The target is a DUF7674 domain-containing protein from an unclassified Siphonobacter.

Target sequence: MEDLQLDLWHLLKTHLPDFENDSCHLSAYRLTTQLLKLTRHYADTHDFIAVRHCFLVANDLLTEGSSSTQNAVCSVYVYGLENLLYTQSNSREVLLRLMPYALHEEYRRQITHSLP

Starting minibinder: SRKELKKELKKLKKIDKIYEEKIDMTLDMIDEAEEEDEELMELLEKLAREGLKVMQQIFAVNEKLAQ

Predicted complex (target, then binder):
């Protein structure tokens, strides 16, 4: 819990200095929920460089985080990406390519599980 | 063969890195523009489409290596 909150806080402040998170003790679930909300906001406003930064933070959490951090990224963040991508149909290919490899691989794994 | 797949993966990763760099540069140019730049957006879309094909090839090679 403590290590996860610190890791997320450092990554968020490093890549997204305007991120408003007044609590350093938020669970991985809450922080990844906030990261997804922030990513959706930037995608909705076509701020693709900010979307890229959100994806990079999520990718770092997925590859370098604890098991609980990795689970939160998969179950909250990546799970929510398909709805985000669906609402951004004109930008879908851009958004897909802005995902770093590990994040994109997990996204593909999840959509493969929903196909026959 | 497994050795040939690893050589192909290394080649594809180099190409993917080039697309990643070009996309990041294009994003910087879009961010610096005061107004929406249709030509930069078209370039970003083109680079993304081409880069996705490379990423799909990487996924395919990795799937074969996992077998």
């Amino acid at each position: 819990m403590e290590d996860l909150q610190l890791d997320l806080w450092h990554l968020l402040k490093t890549h997204l200095p305007d991120f408003e998170n007044d609590s350093c003790h938020l669970s991985a679930y809450r922080l990844t929920t906030q990261l997804l909300k922030l990513t959706r906001h930037y995608a909705d406003t076509h701020d693709f460089i900010a979307v890229r930064h959100c994806f990079l933070v999520a990718n770092d959490l997925l590859t370098e985080g604890s098991s609980s951090t990795q689970n939160a990224v998969c179950s909250v963040y990546v799970y929510g990406l398909e709805n985000l991508l669906y609402t951004q149909s004109n930008s879908r290919e851009v958004l897909l390519r802005l995902m770093p490899y590990a994040l994109h691989e997990e996204y593909r794994r999840q959509i493969t599980h929903s196909l026959p | 063969s497994r050795k040939e797949l690893k050589k192909e993966l290394k080649k594809l990763k180099k190409i993917d890195k080039i697309y990643e760099e070009k996309i990041d540069m294009t994003l910087d140019m879009i961010d610096e523009a005061e107004e929406e730049d249709e030509e930069l957006m078209e370039l970003l879309e083109k680079l993304a489409r081409e880069g996705l094909k490379v990423m799909q090839q990487i996924f395919a090679v990795n799937e074969k290596l996992a077998q």

Every structure and binding outcome here is a computer prediction, not a measurement.

Round 1: Is there any binding penalty from D16N+A48L in the binder?

Prediction: Yes, a large one. On the binder's first helix, D16 forms a salt bridge and a backbone hydrogen bond with target R97. On its second, A48 rests against target V94 and R97. The variant cannot be placed reliably on the target. Losing the charge or crowding a snug site with leucine could each explain that. The starting design remains the current lead.

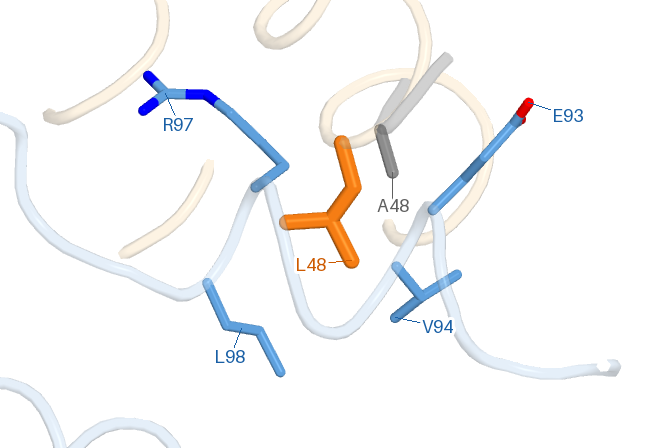
A48L beside target E93, V94, R97 and L98, with the old side chain gray, the new one orange and target residues blue. Throughout, dashed lines are the polar contacts of just the one model drawn; the text counts only contacts that most of the models share.

Round 2: Does L27R disrupt the binder's association with the target?

Prediction: Yes, severely. L27, on the binder's first helix, nestles against target F48, I49 and R52. Arginine brings a positive charge to a largely greasy patch that already has one, a likely reason no convincing complex emerges. The lead keeps L27.

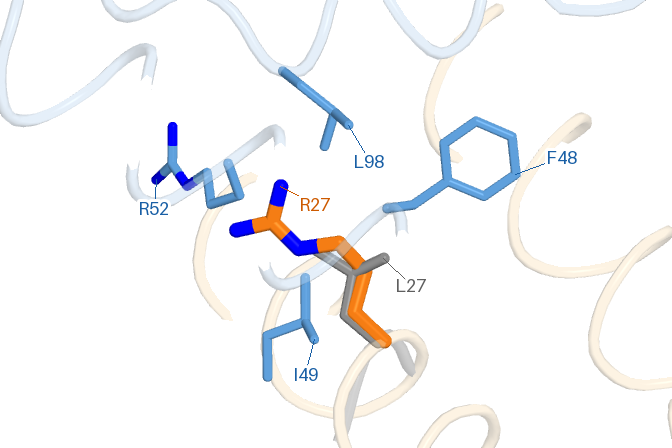
L27R laid onto the earlier pose, with target F48, I49, R52 and L98.

Round 3: Would the binder bind better or worse after L44D+E45D?

Prediction: Much worse. Both residues sit on the binder's second helix and lean on target V94. Short, charged aspartates probably make poor cover for a valine, and the variant has no dependable binding position. Neither is kept.

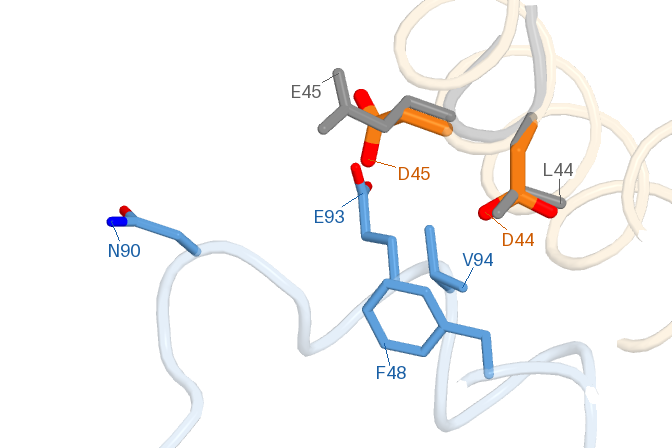
L44D+E45D laid onto the earlier pose, with target F48, N90, E93 and V94.

Round 4: For the L44Y variant, which way does binding move, if at all?

Prediction: Steeply downward. Binder L44 meets target V94, but with tyrosine there the binding arrangement becomes uncertain. A bulky ring with a polar tip seems to fit this nonpolar spot poorly. The lead is unchanged.

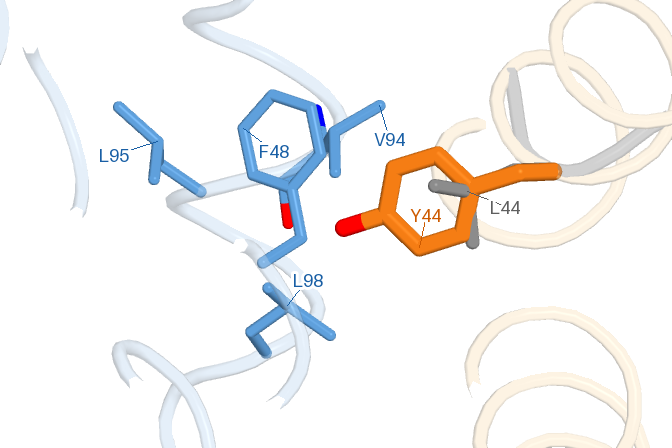
L44Y laid onto the earlier pose, with target F48, V94, L95 and L98.

Round 5: Any binding penalty from E20Q+N62E?

Prediction: Yes, a heavy one. Binder E20, on the first helix, forms a salt bridge with target R52, while binder N62, late in the second, hydrogen-bonds to target Y101. Glutamine removes the bridging charge, and glutamate cannot donate a hydrogen bond as asparagine can. Either could be why the variant yields no trustworthy complex. Both are dropped.

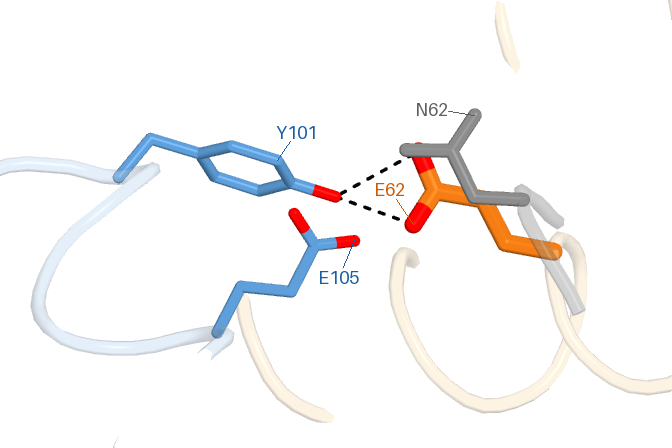
N62E beside target Y101 and E105.

Round 6: Does E20K+A48G disrupt association with the target?

Prediction: Yes, badly. Lysine puts a positive charge where binder E20 pairs with target R52, and glycine removes the methyl group that binder A48 sets against target V94 and R97. The variant has no clear placement, so repulsion, lost packing and a floppier helix all remain possible causes. The lead stands.

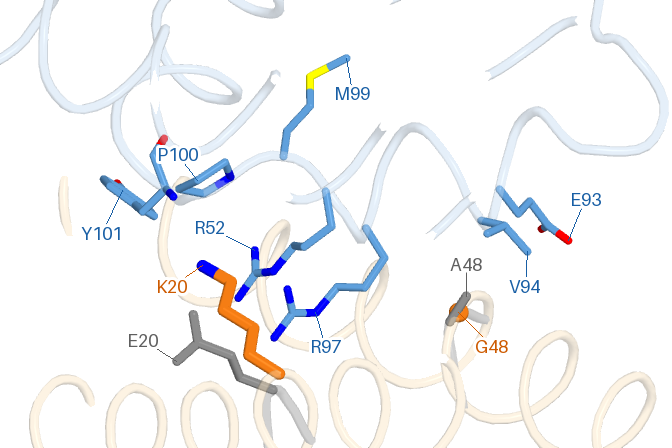
E20K+A48G laid onto the earlier pose, with target residues including R52, V94 and R97.

Round 7: Would the binder bind better or worse after Y19R?

Prediction: Far worse. Y19, on the binder's first helix, only grazes target R97, yet the variant has no reliable bound arrangement. The contacts don't explain so large an effect, though a new positive charge near that target arginine may be unwelcome. Y19 stays.

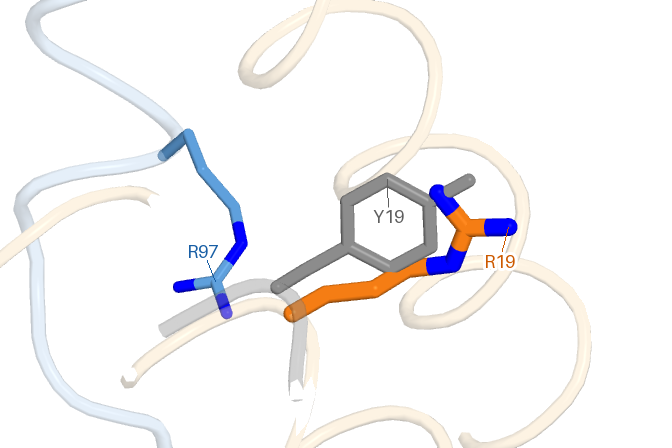
Y19R beside target R97.

Round 8: For L27S+M55Q, what is the direction of any change in binding?

Prediction: Downward, binding deteriorates. Binder S27 still touches target I49 but gives up leucine's contacts with target F48 and R52. On the second helix, binder M55 lies against target R97, Y101 and H104. Glutamine keeps the first, loses the second and hydrogen-bonds to the third.

Elsewhere, binder I30 replaces D31 against target I49, and binder M41 and L44 lose target F48 and V94, respectively. Thinner nonpolar packing plausibly outweighs the new hydrogen bond. The pair is not carried forward.

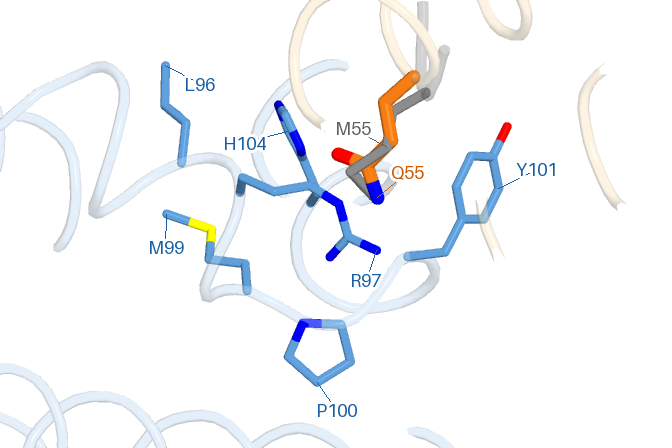
M55Q with target residues including R97, Y101 and H104.

Round 9: Any binding penalty from E20D?

Prediction: None; it's a bonus. Binder E20 forms a salt bridge with target R52 alone, whereas D20 bridges both target R52 and R97. Aspartate is one carbon shorter, which seems to place the same charge better between the arginines. Although binder M55 loses contact with target Y101, this variant becomes the current lead.

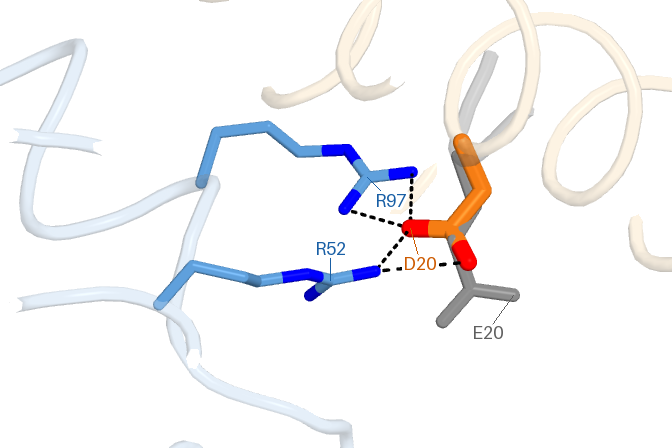
E20D with target R52 and R97.

Round 10: Does L44I+A48G disrupt the current lead's association with the target?

Prediction: Yes, association is disrupted. Binder position 44 trades target V94 for F48, and binder G48 merely brushes target E93, V94 and R97, where alanine sits firmly against the latter two. Target Y101 gains a hydrogen bond from binder D16 and contact with binder M55, but loses its hydrogen bond to binder N62. Poorer cover for target V94 may be the cost, and either substitution could contribute. Neither is kept.

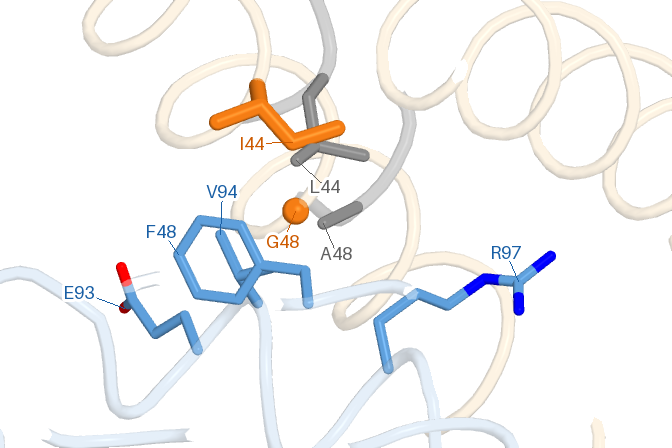
L44I+A48G with target F48, E93, V94 and R97.

Round 11: Would the binder bind better or worse after L27Y+L44M?

Prediction: Much worse. Between them, the two binder leucines cover target F48, I49, R52 and V94, and without them no credible complex appears. Both replacements offer plenty of nonpolar surface, which suggests that shape matters here as well as greasiness. The leucines stay.

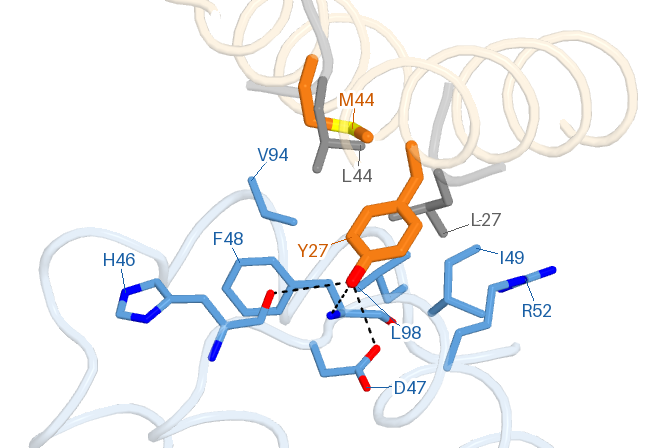
L27Y+L44M with target residues including F48, I49, R52 and V94.

Round 12: For L27K+L44V, which way does binding shift, if at all?

Prediction: Sharply downward. Binder K27 retains target I49 and R52 but exchanges F48 for H53, while binder position 44 moves from target V94 to I49. Binder I30 and E45 pick up target I49 and F48, respectively, and binder R49 leaves target E93 to hydrogen-bond with the backbone of target N90. The binder appears to slide into a less suitable position, and the lead is unchanged.

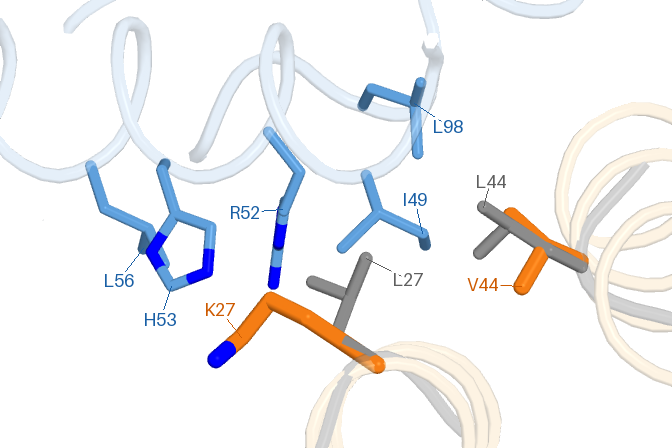
L27K+L44V with the old binder laid onto the new pose, beside target I49, R52, H53, L56 and L98.

Round 13: Any binding penalty from D20N?

Prediction: Yes, a penalty. The salt bridges from binder D20 to target R52 and R97 give way to a hydrogen bond with R97. Asparagine is nearly the same size as aspartate but neutral, so the charge is probably what counts. D20 stays.

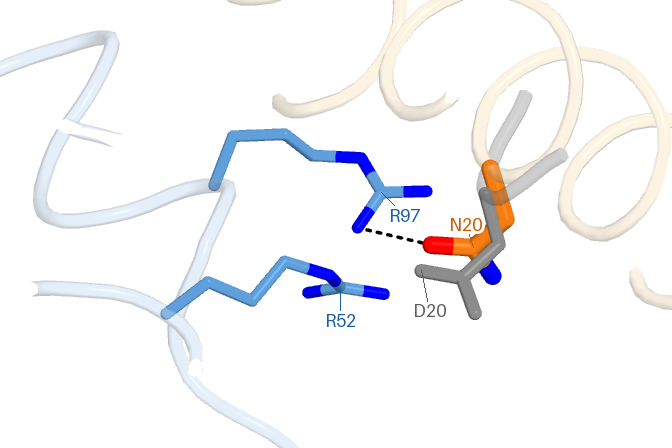
D20N with target R52 and R97.

Round 14: Does E45I disrupt the binder's association with the target?

Prediction: Yes, association weakens. In the current lead, binder E45 only skims target V94, and isoleucine does the same. The contacts leave this result unexplained, and the lead keeps its glutamate.

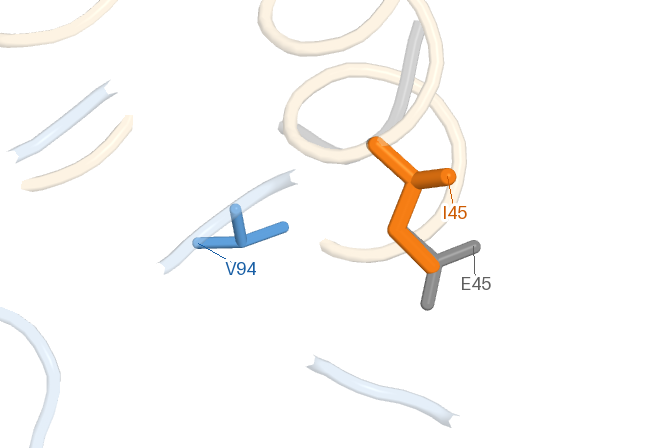
E45I beside target V94.

Round 15: Would the binder bind better or worse after I58M+E63D?

Prediction: Better. Both positions lie toward the end of the binder's second helix, and both keep their partners: M58 rests on target Y101, and D63 forms a salt bridge with target R108. Binder M55 also regains contact with target Y101. Flexible methionine may settle around the ring more easily, or the shorter acid may suit the bridge, but their effects can't be separated. Both join E20D in the current lead.

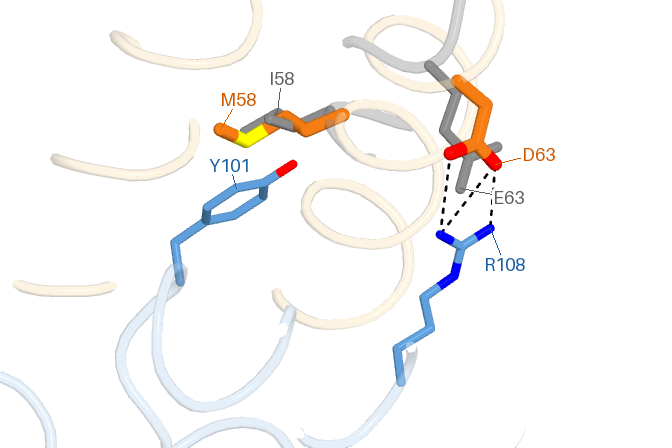
I58M+E63D with target Y101 and R108.

Round 16: For D20W, what is the direction of any change in binding?

Prediction: Downward, by a long way. The binder's tryptophan spreads across target R52, R97, L98, M99 and P100, but aspartate's salt bridges to the arginines are gone. Touching more surface apparently cannot make up for a well-placed charge. The lead keeps D20.

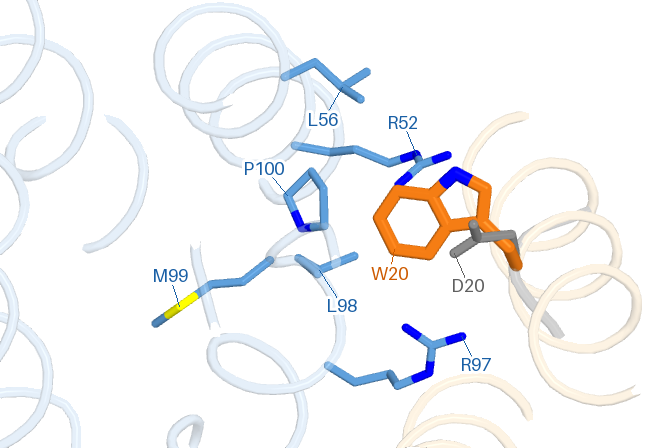
D20W with target R52, L56, R97, L98, M99 and P100.

Round 17: Any binding penalty from D31G+M55H?

Prediction: None; binding improves. Binder H55 keeps methionine's contacts with target R97, Y101 and H104 and adds a hydrogen bond to H104. The glutamine in round 8 bonds to that residue too, but without holding target Y101. On the first helix, binder D31 lies against target I49, which glycine hardly reaches.

The gain may come from histidine's mix of packing and hydrogen bonding, from removing a charge beside a nonpolar residue, or from both. The pair is carried into the current lead.

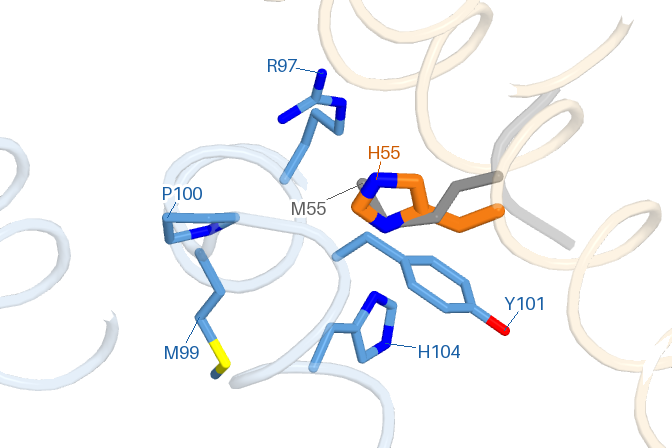
M55H with target R97, M99, P100, Y101 and H104.

The best design overall carries E20D+D31G+M55H+I58M+E63D. Its interface is modelled with confidence, and it is predicted to bind far better than the starting design.

Final sequence: SRKELKKELKKLKKIDKIYDEKIDMTLDMIGEAEEEDEELMELLEKLAREGLKVHQQMFAVNDKLAQ

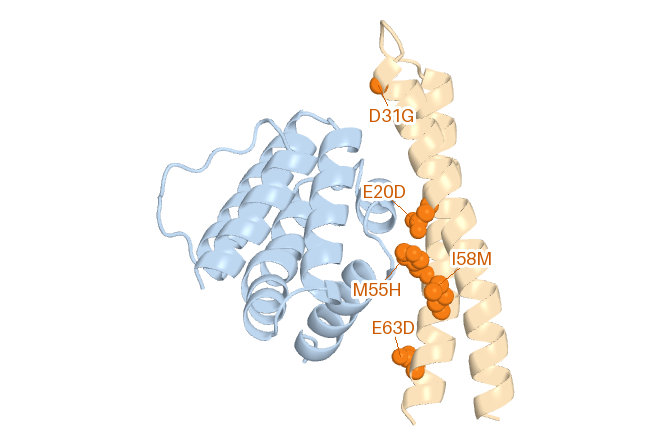
The final complex, with the target pale blue, the binder pale orange and side chains that differ from the start as orange spheres.

So what does this target want from a binder? The predictions favor acids facing target R52 and R97, supplied by binder D16, D20 and D24. Position 20 gives the cleanest evidence: aspartate does better there than a longer acid, a neutral look-alike or a large aromatic.

Over target F48, I49 and V94, they favor closely fitting nonpolar side chains: leucine at binder positions 27 and 44 and alanine at 48. Binder I23, M41 and L52 add packing nearby, though no round varies them.

Around target Y101, H104 and R108, they favor packing mixed with polar partners: binder H55, M58 and F59 against the rings, N62 for a hydrogen bond and D63 for a salt bridge. The gains here come from paired substitutions, so no single residue can claim them.

The predictions argue against neutralizing the binder's arginine-facing acids, putting positive charge at its positions 19, 20 or 27, reshaping L27 or L44, and resizing A48, although several of those substitutions appear only in pairs.